Interviewer: A small protein has to grip a surface of helices, strands and loops, paying for every polar group it takes away from water. The surface here belongs to dehydrogenase/reductase SDR family member 11-like, from Pseudocrenilabrinae.

The target sequence, possibly a single domain, is: MSSSVTVNVLALSICTHKAYQSMKERNVDDGHIVNINGMCGHRVITNPDLHFYTATKYAVTTLTEGLRQALRVENSHIRATGISPGLVETEFLSRFYKNNPYKSTWCILCIQVTDVANAVTYVLSAPLHVQIGDVRMQGTEQV

The starting minibinder, 64 residues long, is: MELPKIRRLKPKKTGSLEDLKEALVDALEEAEEEAEKEDSPFFFIFFGNFKDDKGERFVFNVKF

Predicted complex (target, then binder):
């Protein structure tokens, strides 16, 4: 297992813990932790080059659910949501596929960064009694 | 083992959901640029106080 996968999982756990402690210290009972994940946290891609990436995304799915369970045990009203987009048109993803002969075709399959931001704001606008657990979103033509 | 590399991108301002959305878009676009520089696919976004009368919300941007 590459050190990158281990570091990323630890970083998520540390940042999630710090966010929760910060809200407790400030007596925030209605906070909302939103983890940006990906469809690879819910579906294993058949490309072997992406298995480590997929493993880290599954870890995010698991840790987000674990956080929700821990918050219920603590009787906290702090909420936790995972947002799992499919392909998002970014410079990073474009470089990842730059040698793919169908690069222009994958751009049509993408959603935009603003689509993800809109999902986050939708989740944050939910009434306090509503727990949105996970939002999966992808381009309509992405399979 | 060294401590994990933790990235935090702050919004430019807080106050309303529209201001948060603008900050989120900026942060998500900046996260891509930072991933290119550091060859790191993982980012966290923490927002400080959000919404003037509605309490604090935290948003993580986790890109591995």

What kind of evidence do we have?

Designer: All structures and outcomes here are computed, with no affinity measured. Each candidate carries mutations in the binder and is compared with the reference, the best design so far. Initially that is the starting design, which the model cannot place reliably on the target.

Interviewer: What does N61→V do?

Designer: Predicted affinity increases greatly, and this becomes the reference. The binder now has a defined position, with V61, in its third strand, against target I36. Valine favors strands and replaces a polar amide with hydrocarbon, probably suiting both the fold and that nonpolar neighbor.

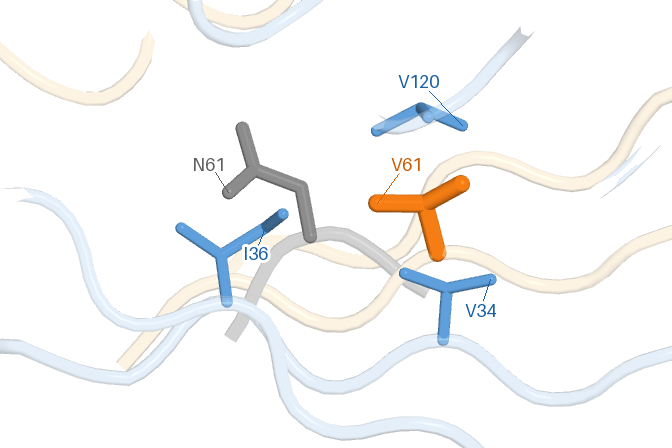
N61→V near target V34, I36 and V120, with the old side chain gray, the new one orange and target residues blue. Each close-up shows one of several predicted models, with close polar atoms joined by dashes; the description keeps to bonds found in a majority of the models.

Interviewer: What about E29→D with F43→M?

Designer: The modelled interaction gets weaker. In the binder's helix, D29 only grazes target V113, which E29 rested against, though it no longer crowds the negative target E91. In the second strand, M43 keeps target A11 and C15 but loses N8. A backbone hydrogen bond from binder F64 to target I36 also goes. Either mutation could be responsible.

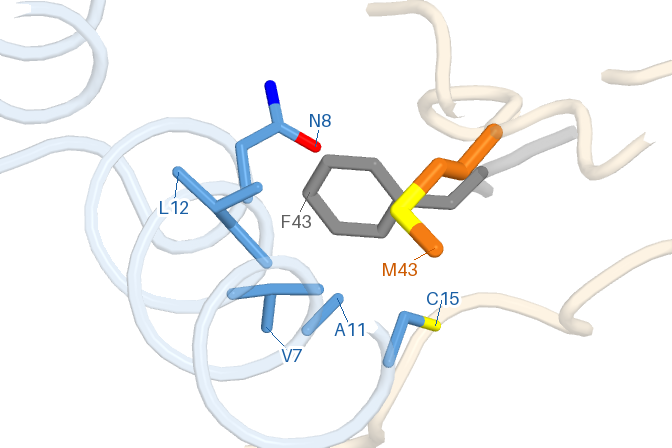
F43→M beside target N8, A11, L12 and C15.

Interviewer: And K21→R, in the helix?

Designer: Predicted affinity is essentially unchanged, so the reference stays. Arginine keeps lysine's contacts with target A117 and T121 but gives up N118, hydrogen bond included. That bond seems dispensable.

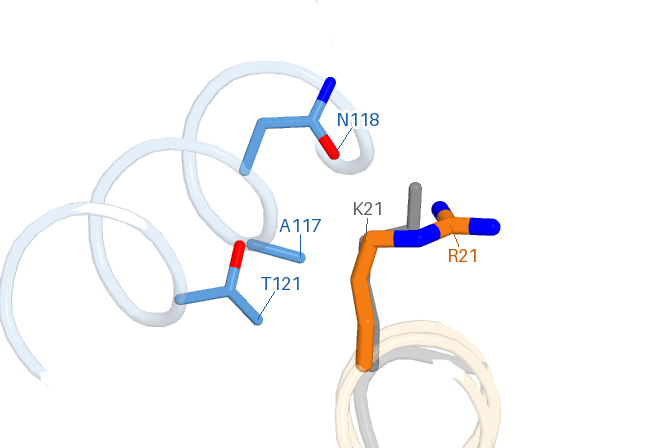
K21→R beside target A117, N118 and T121.

Interviewer: How does F50→E with F60→K fare?

Designer: It is far less likely to bind, by the model, which finds no reliable placement. Binder F50 lay against target L124, while F60 touched target A19, S22 and M23 and paired its backbone with H32 and V34. Putting charges into these largely nonpolar contacts is probably costly, though their effects cannot be separated.

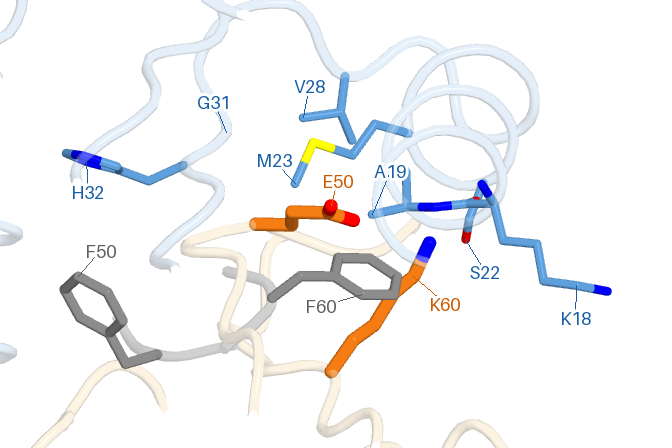
F60→K and F50→E, with target A19, S22, M23 and H32.

Interviewer: What if the only mutation is F60→W?

Designer: That is expected to be a weaker binder. Tryptophan still touches target A19 and S22, but loses M23 and the backbone hydrogen bonds to H32 and V34. The larger ring may push the paired strands apart.

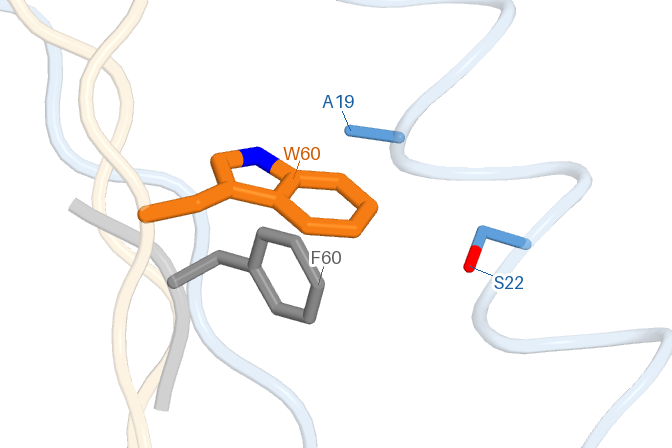
F60→W beside target A19 and S22.

Interviewer: Take K21→Y together with F64→P.

Designer: Predicted affinity decreases. Y21 keeps the same target neighbors without the hydrogen bond to N118. At the binder's end, P64 loses target L12 and N35 and the backbone bond to I36. Proline lacks a backbone NH to donate, and the N118 bond was expendable with arginine, so I suspect proline more.

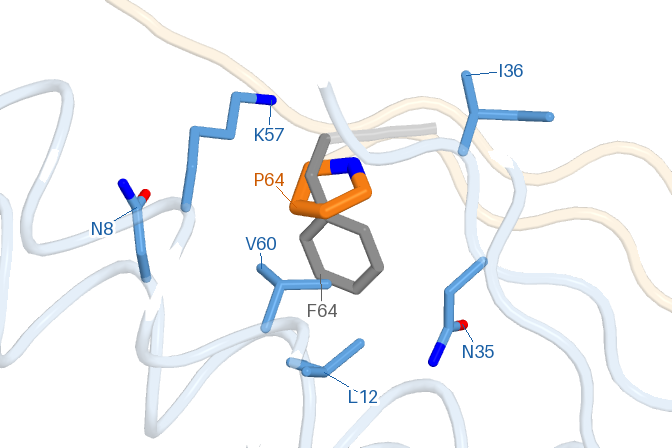
F64→P among target L12, N35, I36, K57 and V60.

Interviewer: What happens with V25→S and K63→Q?

Designer: The modelled interaction weakens. Binder V25 sat against target V113 and T114, whereas the smaller, polar serine only brushes them and A117. Q63 touches target I36 just as lysine did. Lost nonpolar contact from the helix is a plausible cause, though not an isolated one.

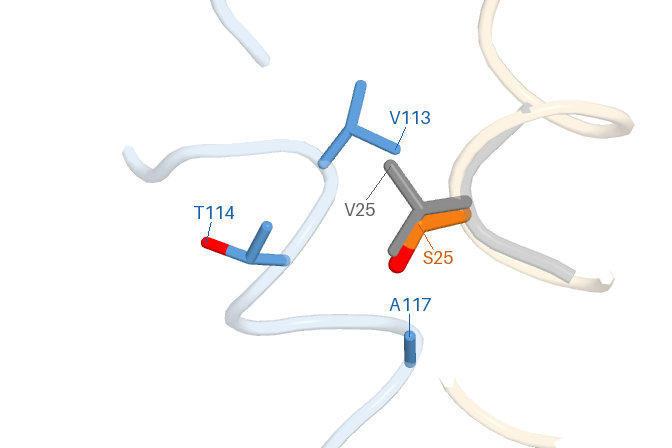
V25→S facing target V113, T114 and A117.

Interviewer: And E32→K with V61→D?

Designer: Predicted affinity drops sharply, and the binder has no dependable position. Binder E32 touched target T90, and its charge is now reversed. Aspartate puts a charge where valine met target I36. Asparagine at this position also gave no clear placement, which suggests a need for hydrocarbon, but K32 may contribute.

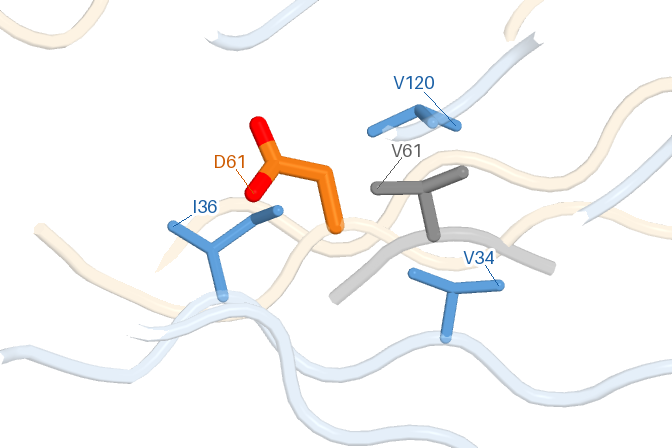
V61→D near target V34, I36 and V120.

Interviewer: What comes of F47→Q with F58→E?

Designer: This candidate is expected to be a stronger binder and becomes the reference. Both binder rings lay against target R26, and F58 also touched V28. Now Q47 only skims target S22 and R26, while E58 forms a salt bridge with R26 and keeps its backbone bond to H32. Pairing opposite charges may explain the gain, although the mutations come together.

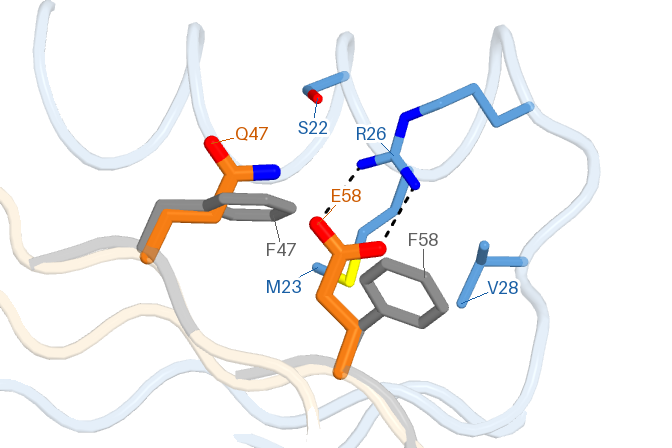
F58→E and F47→Q around target S22, M23, R26 and V28.

Interviewer: How about R57→Y, in the third strand?

Designer: The modelled interaction gets much weaker. Binder R57 touched target D30 and L128 and hydrogen-bonded to the backbone of L124. Tyrosine keeps only L128, a contact that binder K54 now loses. Arginine's reach and hydrogen bonding apparently outweigh its closeness to the positive target R79.

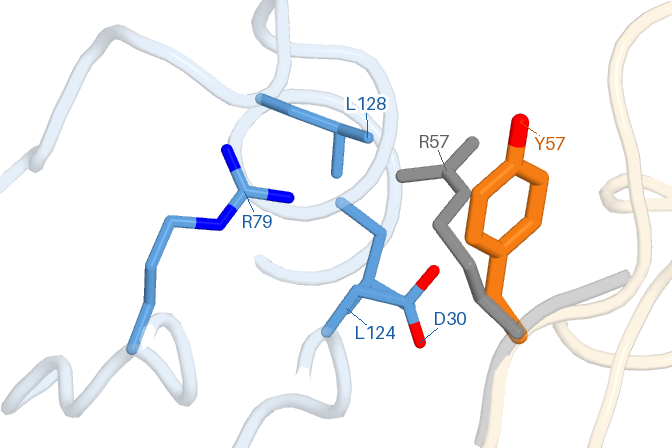
R57→Y among target D30, R79, L124 and L128.

Interviewer: And K54→A with R57→E?

Designer: By the model, binding is much less likely, with no trustworthy placement. K54, in a binder loop, touched target L128 and hydrogen-bonded to the backbone of S125. Neither alanine nor glutamate has a side chain suited to donating such bonds. Glutamate might complement target R79, but it could also repel D30.

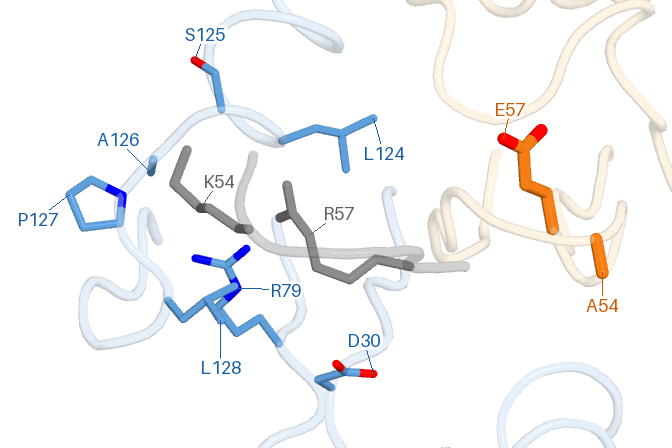
R57→E and K54→A near target D30, R79, L124, S125 and L128.

Interviewer: What do I45→V and F60→L do together?

Designer: Predicted affinity holds about steady, and the reference is kept. The shorter V45 has only a faint contact with target C15. L60 trades target M23 for I33 while keeping A19 and the backbone bonds to H32 and V34. Position 60 evidently does not require a ring.

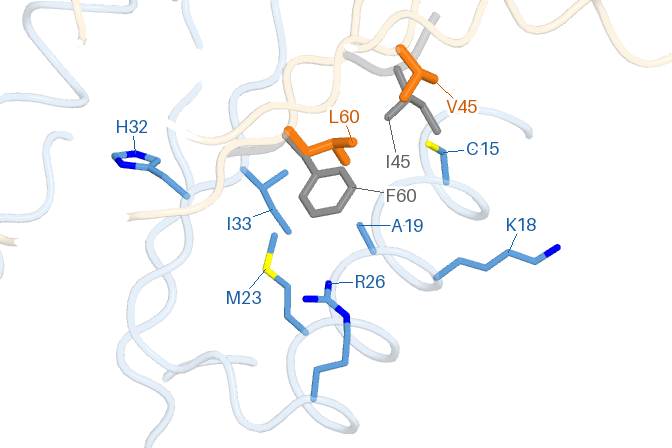
F60→L and I45→V near target C15, A19, M23 and I33.

Interviewer: What about L17→F with I45→F?

Designer: A weaker binder is expected. In the helix, F17 keeps target L124 but exchanges T121 for S125. In the second strand, F45 adds target A19 to C15. The rings may fit less comfortably, but the contacts alone do not explain the decline.

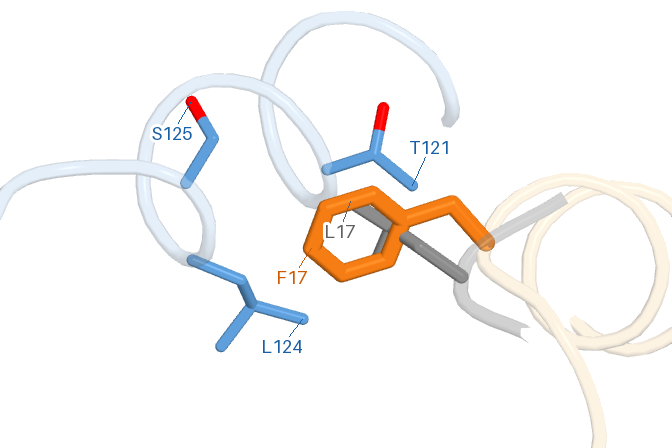
L17→F beside target T121, L124 and S125.

Interviewer: And R57→G alone?

Designer: Predicted affinity decreases greatly, and the model cannot settle on a placement. Glycine removes the side chain that reached target D30, L124 and L128, and may loosen the strand too. Together with the tyrosine result, this suggests that arginine itself matters.

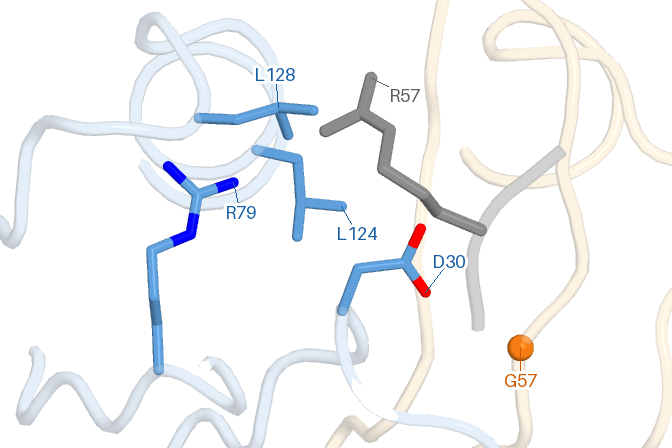
R57→G near target D30, R79, L124 and L128.

Interviewer: What does L20→E do in the helix?

Designer: It makes the modelled interaction far weaker. Leucine only grazed target L124, and glutamate makes no lasting target contact. Yet binder L17 loses target L124, and binder K21 loses target A117 and N118. I infer that L20 helps hold the helix in position for its neighbors.

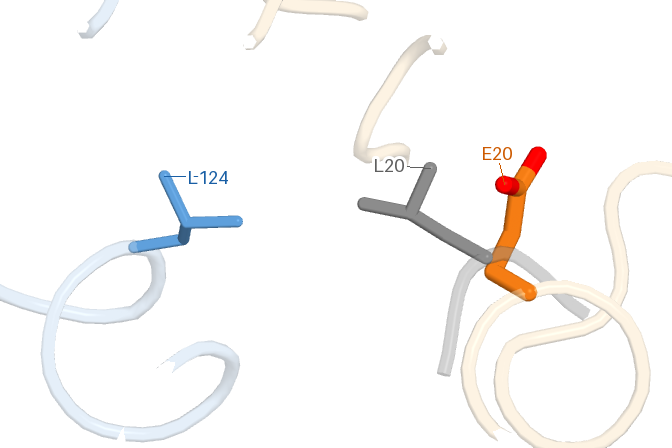
L20→E near target L124.

Interviewer: How does F43→L with F60→I turn out?

Designer: Predicted affinity increases, making this the reference. L43 touches target A11, L12 and C15, where phenylalanine touched N8 and A11. Nearby, binder P41 gains target S4 and V7, and binder F42 forms a backbone hydrogen bond to target N8. I60 loses target M23 but keeps A19 and the strand pairing. The smaller side chains may let the sheet sit closer, though neither earns the credit alone.

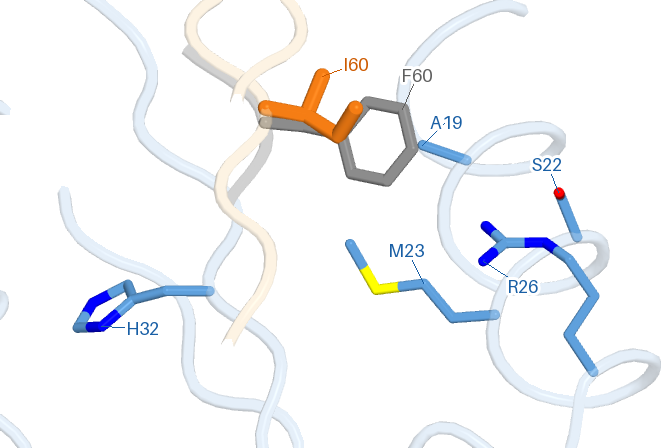
F60→I beside target A19, S22, M23 and H32.

Interviewer: And L20→K with E58→W?

Designer: This is expected to be a much weaker binder. W58 lies against target R26 and V28 but cannot make the salt bridge. K20 has no persistent target contact, and binder L17 and K21 lose the same contacts as with glutamate. Either charge at position 20 seems to disturb the helix, although tryptophan may add to the cost.

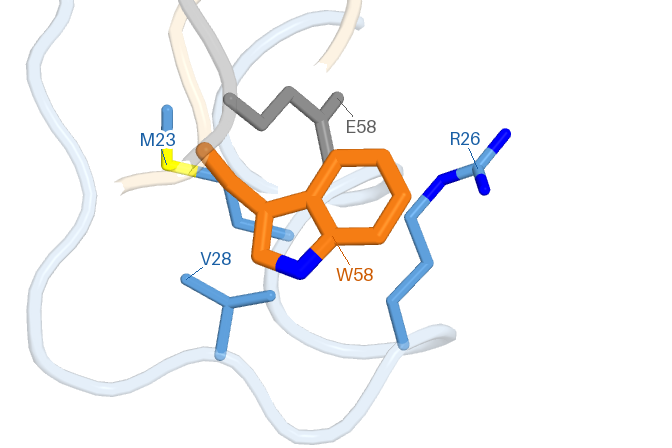
E58→W beside target M23, R26 and V28.

Interviewer: What about L17→F with V62→I?

Designer: The modelled interaction gets weaker. F17 again swaps target T121 for S125. I62 keeps its backbone bonds to target V34 and I36, but its side chain moves from L12 to C15 and T16. Binder P41, F42 and L43 lose target S4, N8 and A11, respectively. Extra bulk may shift the sheet; F17 is also suspect, but never appears alone.

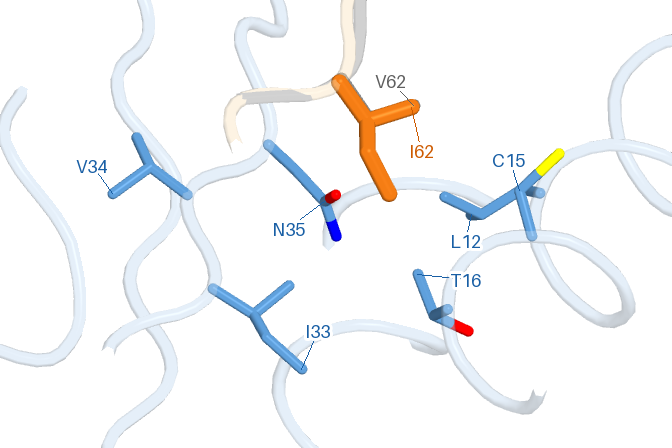
V62→I among target L12, C15, T16 and V34.

Interviewer: And L43→F with F50→Y?

Designer: By the model, it is less likely to bind. F43 touches the same target residues as leucine, but binder P41 loses target S4 and binder F42 loses its bond to target N8. Y50 gains a hydrogen bond to the backbone of target L124, while binder K54 loses its bond to target S125. The new bond apparently does not offset the losses, whichever mutation causes them.

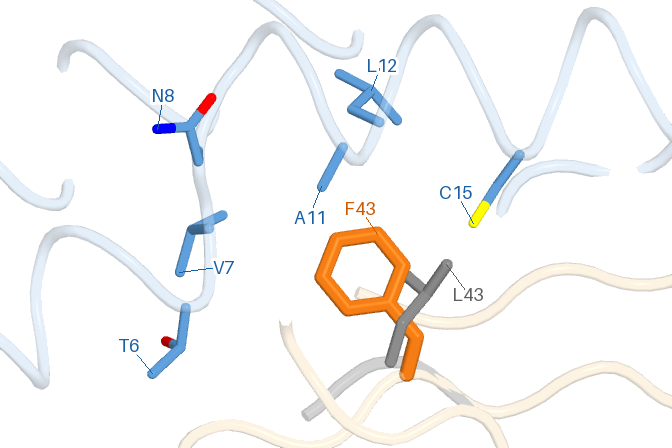
L43→F beside target N8, A11, L12 and C15.

Interviewer: Which design comes out best overall?

Designer: The one carrying N61→V, F47→Q, F58→E, F43→L and F60→I. Its predicted affinity is far above that of the start, and the model places it with confidence.

Its sequence is: MELPKIRRLKPKKTGSLEDLKEALVDALEEAEEEAEKEDSPFLFIFQGNFKDDKGEREVIVVKF

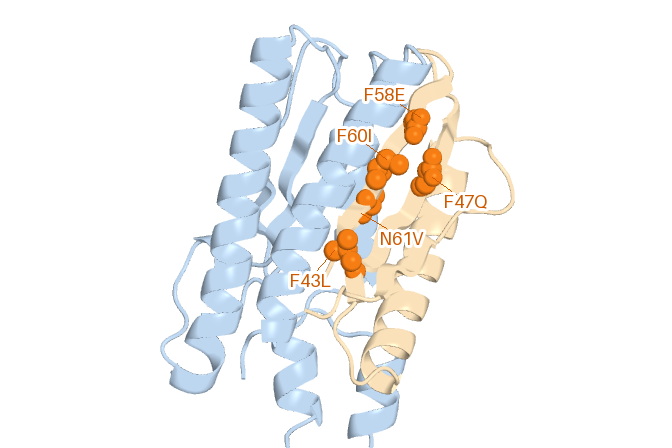
The whole final complex, with the target pale blue, the binder pale orange and side chains that differ from the start as orange spheres.

Interviewer: So what does this target want from a binder?

Designer: The predictions favor a strand that pairs its backbone with target H32, V34 and I36, carrying moderately sized nonpolar side chains at binder positions 60 to 62. Valine at 61, against target I36, has the clearest support. Beside this strand, they favor binder L43 on target A11, L12 and C15, binder F50 on target L124, and binder F64 near target L12 and V60.

Charge is favored where it has a partner: binder E58 with target R26, and binder R57 and K54 donating hydrogen bonds to the target backbone at L124 and S125. The binder's helix does best with nonpolar L17, L20 and V25, while position 21 accepts lysine or arginine.

The predictions argue against replacing binder R57, putting a charge at 20 or placing tryptophan at 60. With less certainty, because the mutations come in pairs, they also disfavor charges at 50, 60 and 61, extra bulk at 17 and 62, and proline at 64.